Engineer: The target is a bacterial RelE/ParE family toxin from a type II toxin-antitoxin system. Its site spans a set of strands and the neighboring loops and helices.

Target sequence: MRPRHKYEVKIMPHATRSLKKLNRDRELLERIDREIQSLVENPRPQGCKKLRSSKHDNLYRLRVGDWRILYAIEDDKLIVLILEVVRRDSAYIDI

Starting minibinder, 93 residues: GKSKAEKKKFKAFSKEVDKRLINFKKEVARVRKRPGLSKKERKRELDKLKRKIERQFANLVKKYGYSPKLEAIKRAEWFVEALVLNVLQAGDD

A model of the two together, with the target as the first chain:
Amino acid sequence: MRPRHKYEVKIMPHATRSLKKLNRDRELLERIDREIQSLVENPRPQGCKKLRSSKHDNLYRLRVGDWRILYAIEDDKLIVLILEVVRRDSAYIDI
Amino acid sequence: GKSKAEKKKFKAFSKEVDKRLINFKKEVARVRKRPGLSKKERKRELDKLKRKIERQFANLVKKYGYSPKLEAIKRAEWFVEALVLNVLQAGDD
């Protein structure tokens, strides 16, 4: 279901640092940035996953190849807060 | 925008988070690879690790005295919780 409002994307400093490290792989950085910016129009795109938490009900993960974008949605403020960009660790895939 | 002082403080906080997260990932991997555990025993061991890292992160959030604004504290809590859940729910996507 698509929201009718546009969200503002904000990026936490740790995520900014992670994105700066990706400057060495420009194709990957451009792909991740495109996915982040698409959250403006739809903060819950196909392929996103809500992280299961007893504490917070607004944490999400979006897969981009071998990478994941971790973010929080603040629907009342129309904010998508990028928490971190991390590489998928192969040691956890087999669970 | 964030002030220069706030950016420096969060960078220090983030470095401490990174150190604990690396160790947490190693401990989770050991529990996941350990033979002879039932599914329930493995879950129990992972829950122990989860509680440990949550205490460590709660202490870091307090130690770094994030802004008196409630939102800044909540965002730091979202950050650390998402990192933990990403590790524990790695196979969900």
């Amino acid at each position: 279901m698509r929201p009718r409002h546009k969200y503002e994307v904000k990026i936490m400093p740790h995520a900014t640092r992670s994105l700066k490290k990706l400057n060495r792989d420009r194709e990957l950085l451009e792909r991740i940035d495109r996915e982040i910016q698409s959250l403006v129009e739809n903060p819950r795109p196909q392929g996103c996953k809500k992280l299961r938490s007893s504490k917070h009900d607004n944490l999400y993960r979006l897969r981009v190849g071998d990478w994941r974008i971790l973010y929080a949605i603040e629907d009342d403020k129309l904010i998508v807060l990028i928490l971190e960009v991390v590489r998928r660790d192969s040691a956890y895939i087999d669970i | 925008g964030k002030s220069k002082a706030e950016k420096k403080k969060f960078k220090a906080f983030s470095k401490e988070v990174d150190k604990r997260l690396i160790n947490f990932k190693k401990e989770v991997a050991r529990v996941r690879k350990r033979p002879g555990l039932s599914k329930k025993e493995r879950k129990r061991e992972l829950d122990k690790l989860k509680r440990k890292i949550e205490r460590q992160f709660a202490n870091l959030v307090k130690k770094y005295g994030y802004s008196p604004k409630l939102e800044a504290i909540k965002r730091a809590e979202w950050f650390v919780e998402a990192l933990v859940l990403n590790v524990l729910q790695a196979g969900d996507d």

Analyst: Every structure and binding effect here is computed, not measured. Each candidate mutates the baseline, meaning the best binder so far, and is compared with it.

Engineer: Binder Glu45, in helix 2, has no steady target contact. Does arginine in place of Glu45 disrupt association?

Analyst: No, predicted association is unaffected. Arginine also finds no partner, so the charge reversal probably lies too far away to matter.

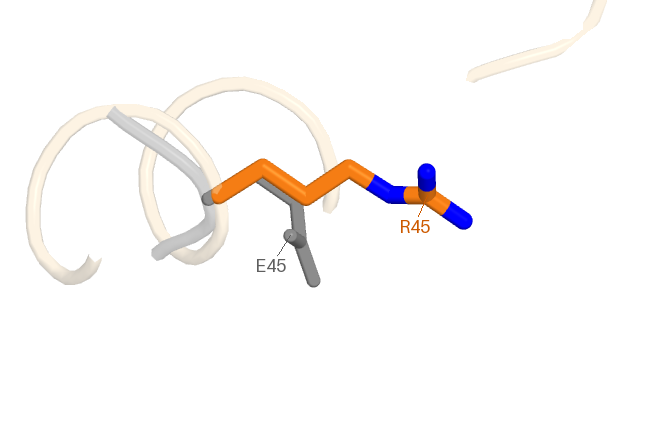
Arginine in place of binder Glu45, with the old side chain gray, the new orange, and no target residue near enough to appear in blue. Throughout, dashed lines are the polar contacts of just the one model drawn; the discussion ignores those that don't recur across predictions.

Engineer: Binder Lys33, in helix 1, also lacks a lasting contact. In which direction does arginine in place of Lys33 push binding?

Analyst: Nowhere; predicted binding stays put. Arginine preserves the charge and remains unengaged.

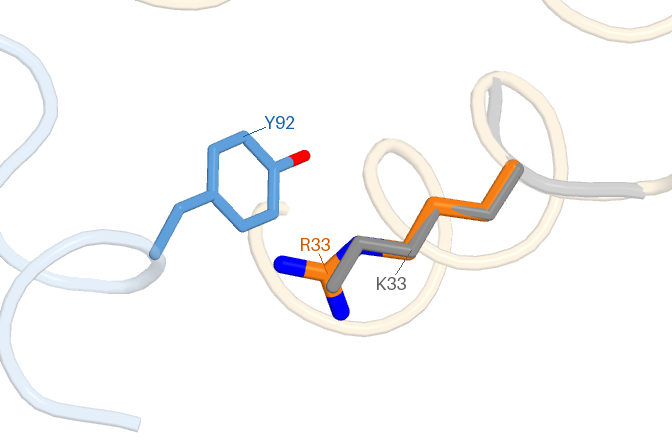
Arginine in place of binder Lys33, near target Tyr92.

Engineer: Give me a call on arginine in place of Lys33 plus glutamine in place of Arg34, an equally unengaged binder loop residue: keep, cut, or indifferent?

Analyst: Indifferent; modelled binding is flat. Neither new side chain settles against the target.

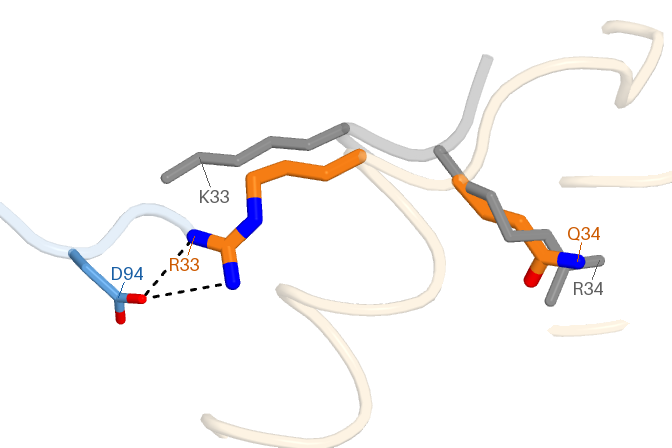
Arginine and glutamine in place of binder Lys33 and Arg34, near target Asp94.

Engineer: Binder Arg75, in helix 3, forms a salt bridge with target Glu74, rests on Leu81 and sits near the like-charged Lys10. Does asparagine in place of Arg75 improve or worsen binding?

Analyst: Neither; the prediction looks neutral. Asparagine touches target Met12 and Leu81, while binder Trp78 loses its hydrogen bond to target His56. Shedding both an attraction and a repulsion may roughly balance out.

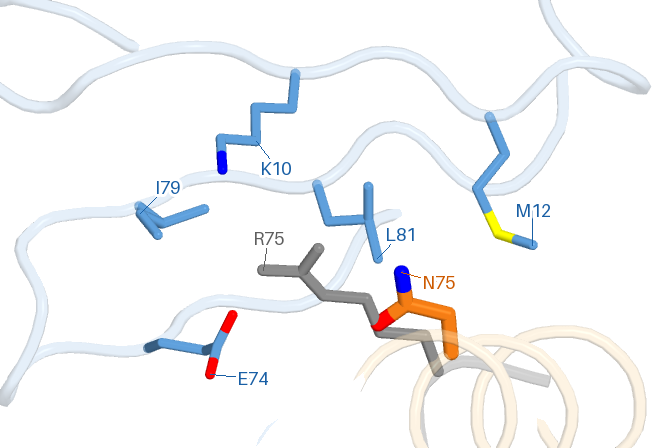
Asparagine in place of binder Arg75, with target Lys10, Met12, Glu74 and Leu81.

Engineer: Binder Ala82, in helix 3, lies against target Leu70. Does valine in place of Ala82 reduce the binder's hold?

Analyst: No, the computed hold is unaffected. Valine also reaches target Leu59 and Leu83, suggesting this hydrophobic patch has room but does not reward filling it.

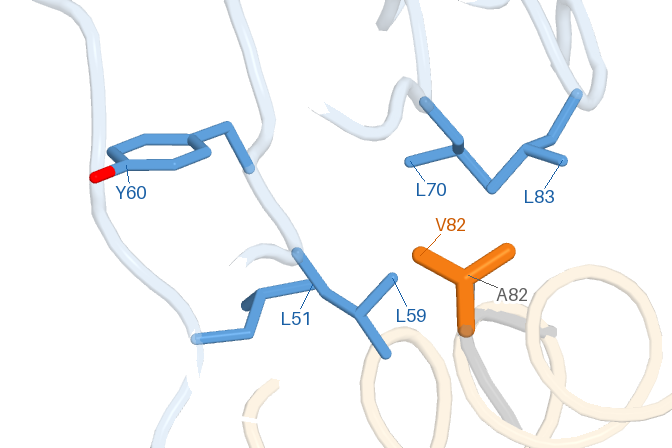
Valine in place of binder Ala82, with target Leu59, Leu70 and Leu83.

Engineer: Binder loop residue Lys2 grazes target Pro13, and binder Gln89, in helix 3, hydrogen-bonds to target Arg52 and Arg61. Does alanine in place of Lys2, with asparagine in place of Gln89, disrupt association?

Analyst: No, predicted association is about the same. Alanine is unengaged, and the shorter asparagine keeps only the backbone bond to target Arg61. Binder Asp92 also loses its salt bridge to target Arg52, so those Arg52 contacts seem dispensable.

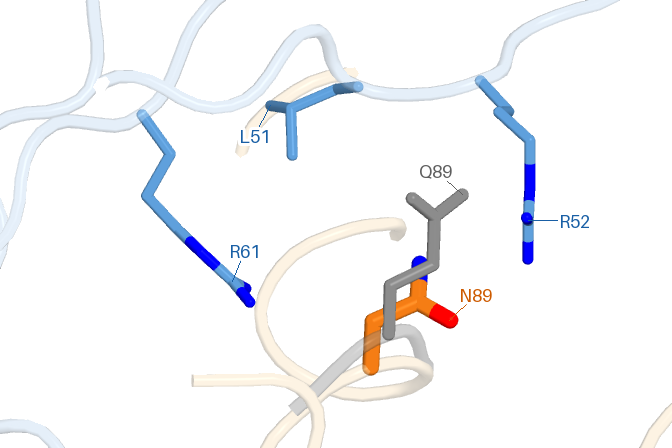
Asparagine in place of binder Gln89, with target Leu51, Arg52 and Arg61.

Engineer: The binder's terminal Asp93 forms salt bridges with target Arg61 and Arg68. In which direction does glutamate in place of Asp93 push binding?

Analyst: Nowhere, by prediction. Glutamate merely brushes target Lys49 and Arg61. Salt bridges at a chain end may be too mobile to contribute much.

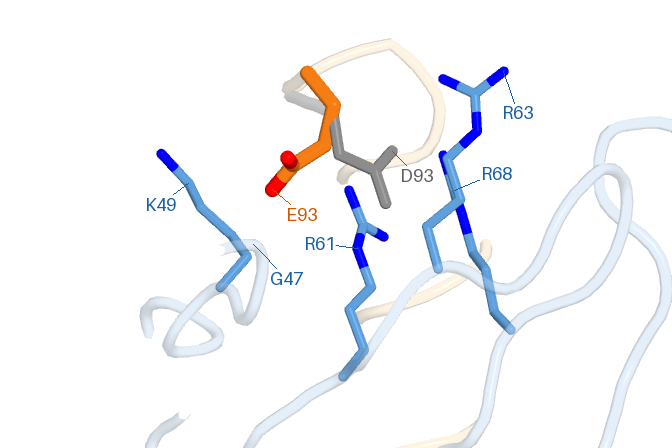
Glutamate in place of binder Asp93, with target Lys49, Arg61 and Arg68.

Engineer: Binder Lys25, in helix 1, skims target Asp89, while binder Glu71, in helix 3, pairs with target Lys77. Histidine in place of Lys25 plus methionine in place of Glu71: keep, cut, or indifferent?

Analyst: Cut; predicted binding worsens greatly. The binder cannot be placed reliably, so its new contacts are unknown. Methionine cannot preserve the salt bridge, which may matter, but either mutation could be responsible.

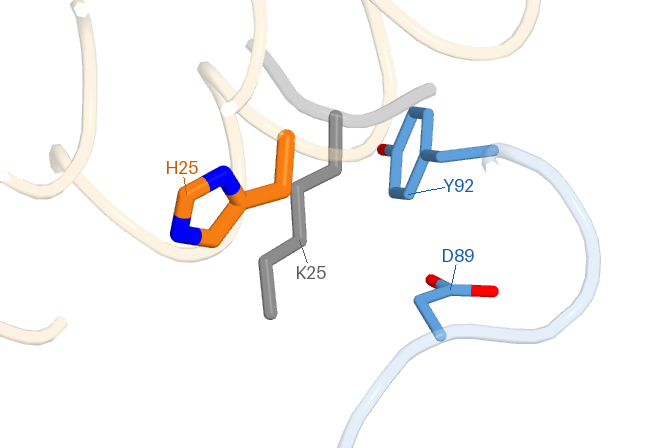
Histidine in place of binder Lys25, overlaid on the baseline's pose, with target Asp89 and Tyr92.

Engineer: Return to binder Arg75, beside target Lys10, Glu74 and Leu81. Does serine in place of Arg75 improve or worsen binding?

Analyst: Neither; it is modelled as neutral. Serine touches target Met12, and binder Trp78 again loses its hydrogen bond. As with asparagine, neither length nor positive charge appears necessary here.

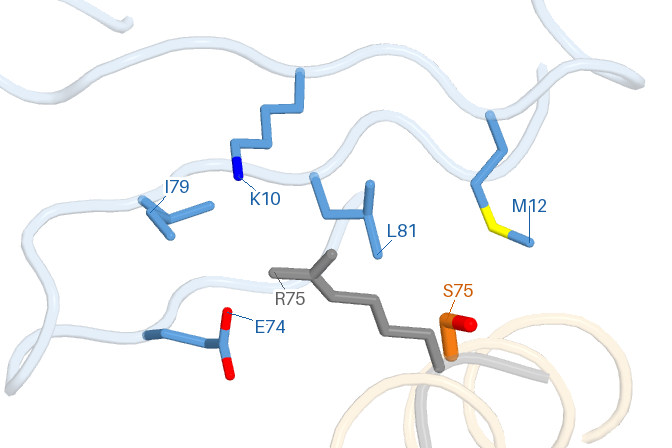
Serine in place of binder Arg75, with target Lys10, Met12, Glu74 and Leu81.

Engineer: Binder Trp78, in helix 3, hydrogen-bonds to target His56 and nestles among Asn58, Leu59, Ala72, Glu74, Leu81 and Leu83. Does phenylalanine in place of Trp78 reduce the hold?

Analyst: No, the expected hold is unchanged. Phenylalanine gives up the hydrogen bond and target Leu81 but retains the rest, suggesting that nonpolar packing is what counts here.

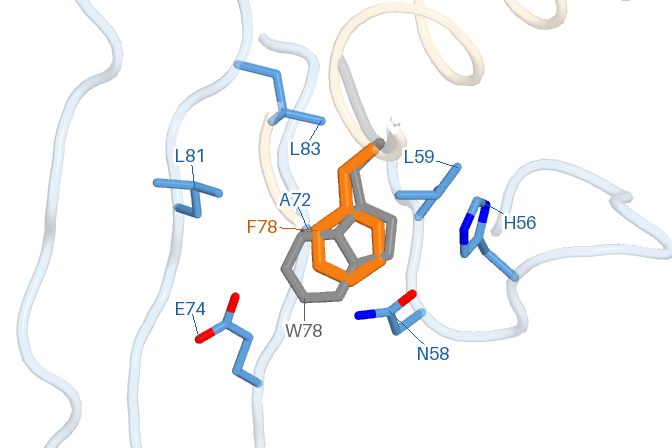
Phenylalanine in place of binder Trp78, with target His56, Leu59, Leu81 and Leu83.

Engineer: Binder Phe10, in helix 1, leans on target Pro13. Does isoleucine in place of Phe10 disrupt association?

Analyst: No, predicted association is strongly promoted, and this candidate replaces the starting design as the baseline. Isoleucine has no steady target contact, while binder Glu77 now meets target His56. Removing the ring may let the binder seat differently, but the contacts do not explain so large a gain.

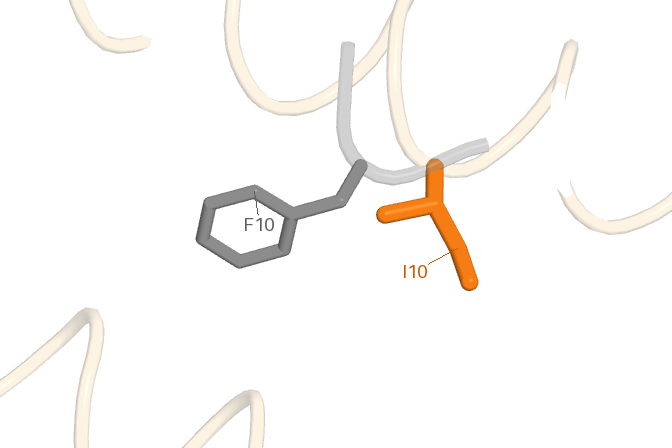
Isoleucine in place of binder Phe10, with the old binder overlaid on the new pose and no target residue in range.

Engineer: Binder Asp18, in helix 1, hydrogen-bonds to target His14. In which direction does serine in place of Asp18 push binding?

Analyst: Downward, in the prediction, so aspartate stays. Serine only grazes target His14, and binder Glu77 leaves target His56. A short, neutral side chain probably suits this histidine- and arginine-bearing target helix less well.

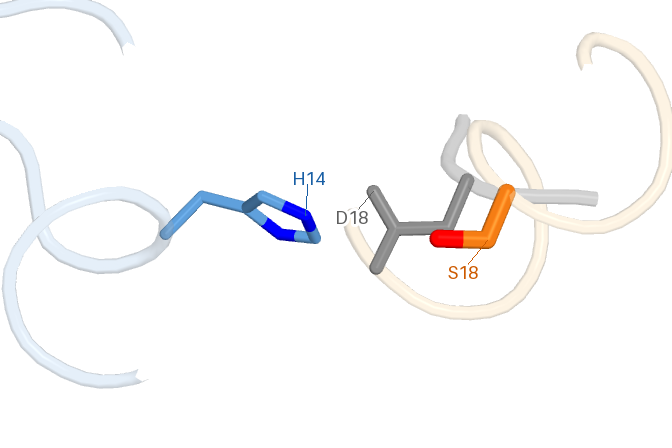
Serine in place of binder Asp18, beside target His14, with the old binder overlaid on the new pose.

Engineer: Binder Ala82 touches target Leu70, and binder Ala90, further along helix 3, makes a backbone hydrogen bond to target Arg68. Your call on leucine in place of Ala82 plus glycine in place of Ala90?

Analyst: Indifferent; computed binding is flat. Glycine keeps the bond, and leucine adds target Leu59, Tyr71 and Leu83. Binder Asp18 and Lys25 gain salt bridges, but Trp78 and Phe79 lose some packing, so the changes may cancel.

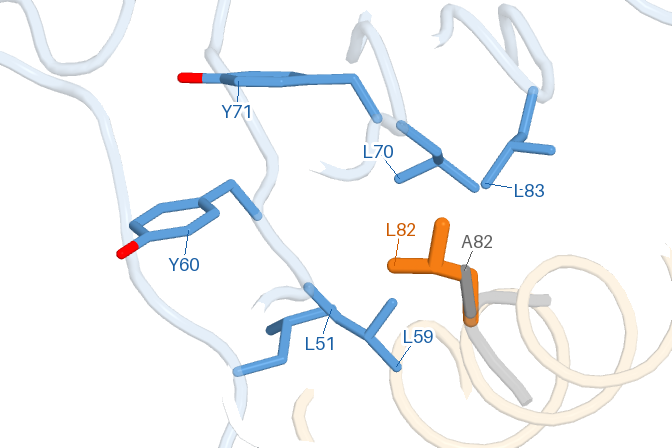
Leucine in place of binder Ala82, with target Leu59, Leu70, Tyr71 and Leu83.

Engineer: Binder Glu77, in helix 3, rests against target His56. Does proline in place of Glu77 improve or worsen binding?

Analyst: It sharply worsens predicted binding. Proline makes no lasting contact, and binder Glu71 loses its salt bridge to target Lys77. Lacking a backbone amide hydrogen, proline probably distorts the main interface helix.

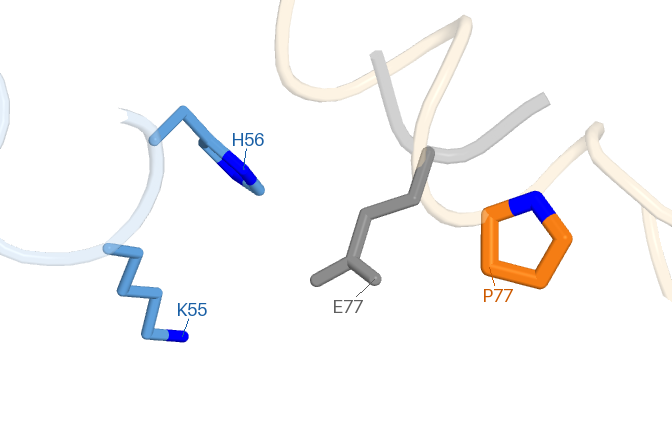
Proline in place of binder Glu77, with target Lys55 and His56.

Engineer: In this baseline, binder Arg75 touches target Met12 and Leu81, and binder Trp78 fills the patch around target His56, Leu59 and Leu83. Does asparagine in place of Arg75, with alanine in place of Trp78, reduce the hold?

Analyst: Yes, the predicted hold is reduced. Asparagine retains its packing, but alanine scarcely reaches the patch. Lost bulk at position 78 is the likelier cause, since asparagine alone is neutral, albeit in the starting design.

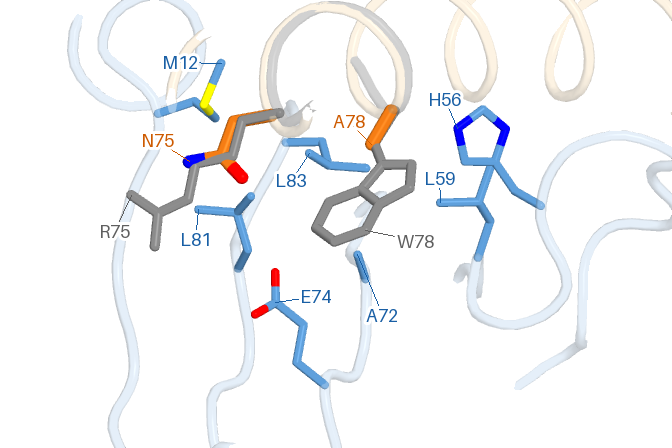
Asparagine and alanine in place of binder Arg75 and Trp78, with target Met12, His56, Leu59 and Leu83.

Engineer: Binder Ile22, in helix 1, brushes target Ile95, and binder Trp78 still occupies that patch. Does threonine in place of Ile22, with leucine in place of Trp78, disrupt association?

Analyst: No, predicted association is promoted, and both mutations enter the baseline. Threonine hydrogen-bonds to target His14, and leucine covers target His56, Leu59 and Leu83. Binder Asp18 and Lys25 gain salt bridges to target Arg17 and Glu84, respectively. A new polar bond alongside sufficient hydrophobic bulk may explain the gain, but neither mutation can be credited alone.

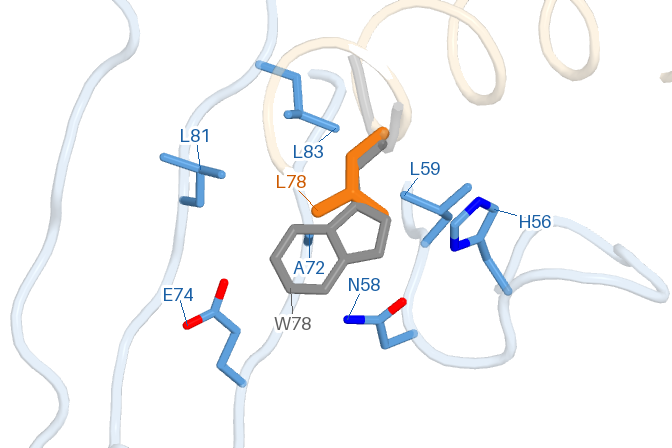
Leucine in place of binder Trp78, with target His56, Leu59 and Leu83.

Engineer: Which design is best overall?

Analyst: That last candidate, carrying Ile10, Thr22 and Leu78, is predicted to bind far better than the start, with a confidently modelled interface.

Final sequence: GKSKAEKKKIKAFSKEVDKRLTNFKKEVARVRKRPGLSKKERKRELDKLKRKIERQFANLVKKYGYSPKLEAIKRAELFVEALVLNVLQAGDD

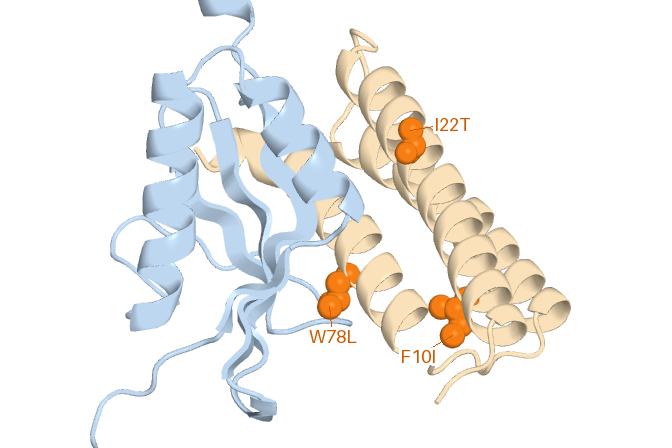
The final complex, with the target pale blue, the binder pale orange and the mutated side chains as orange spheres.

Engineer: What does this target want from a binder?

Analyst: The predictions favor an unbroken helix 3, with nonpolar binder residues Leu78, Phe79, Ala82 and Leu85 covering target Met12, Leu51, Leu59, Leu70 and Leu83. Position 78 appears to need hydrophobic bulk, though not a ring, while 75 and 82 tolerate several sizes. Alongside, binder Glu81 hydrogen-bonds to target Ser53, binder Asn86 to target Arg61 and Arg68, and binder Glu71 pairs with target Lys77.

On binder helix 1, they favor isoleucine over phenylalanine at 10, and polar partners for target His14 and Arg17: aspartate at 18 and, at least together with Leu78, threonine at 22. They disfavor proline at 77, serine at 18, the combination of histidine at 25 with methionine at 71, and probably alanine at 78.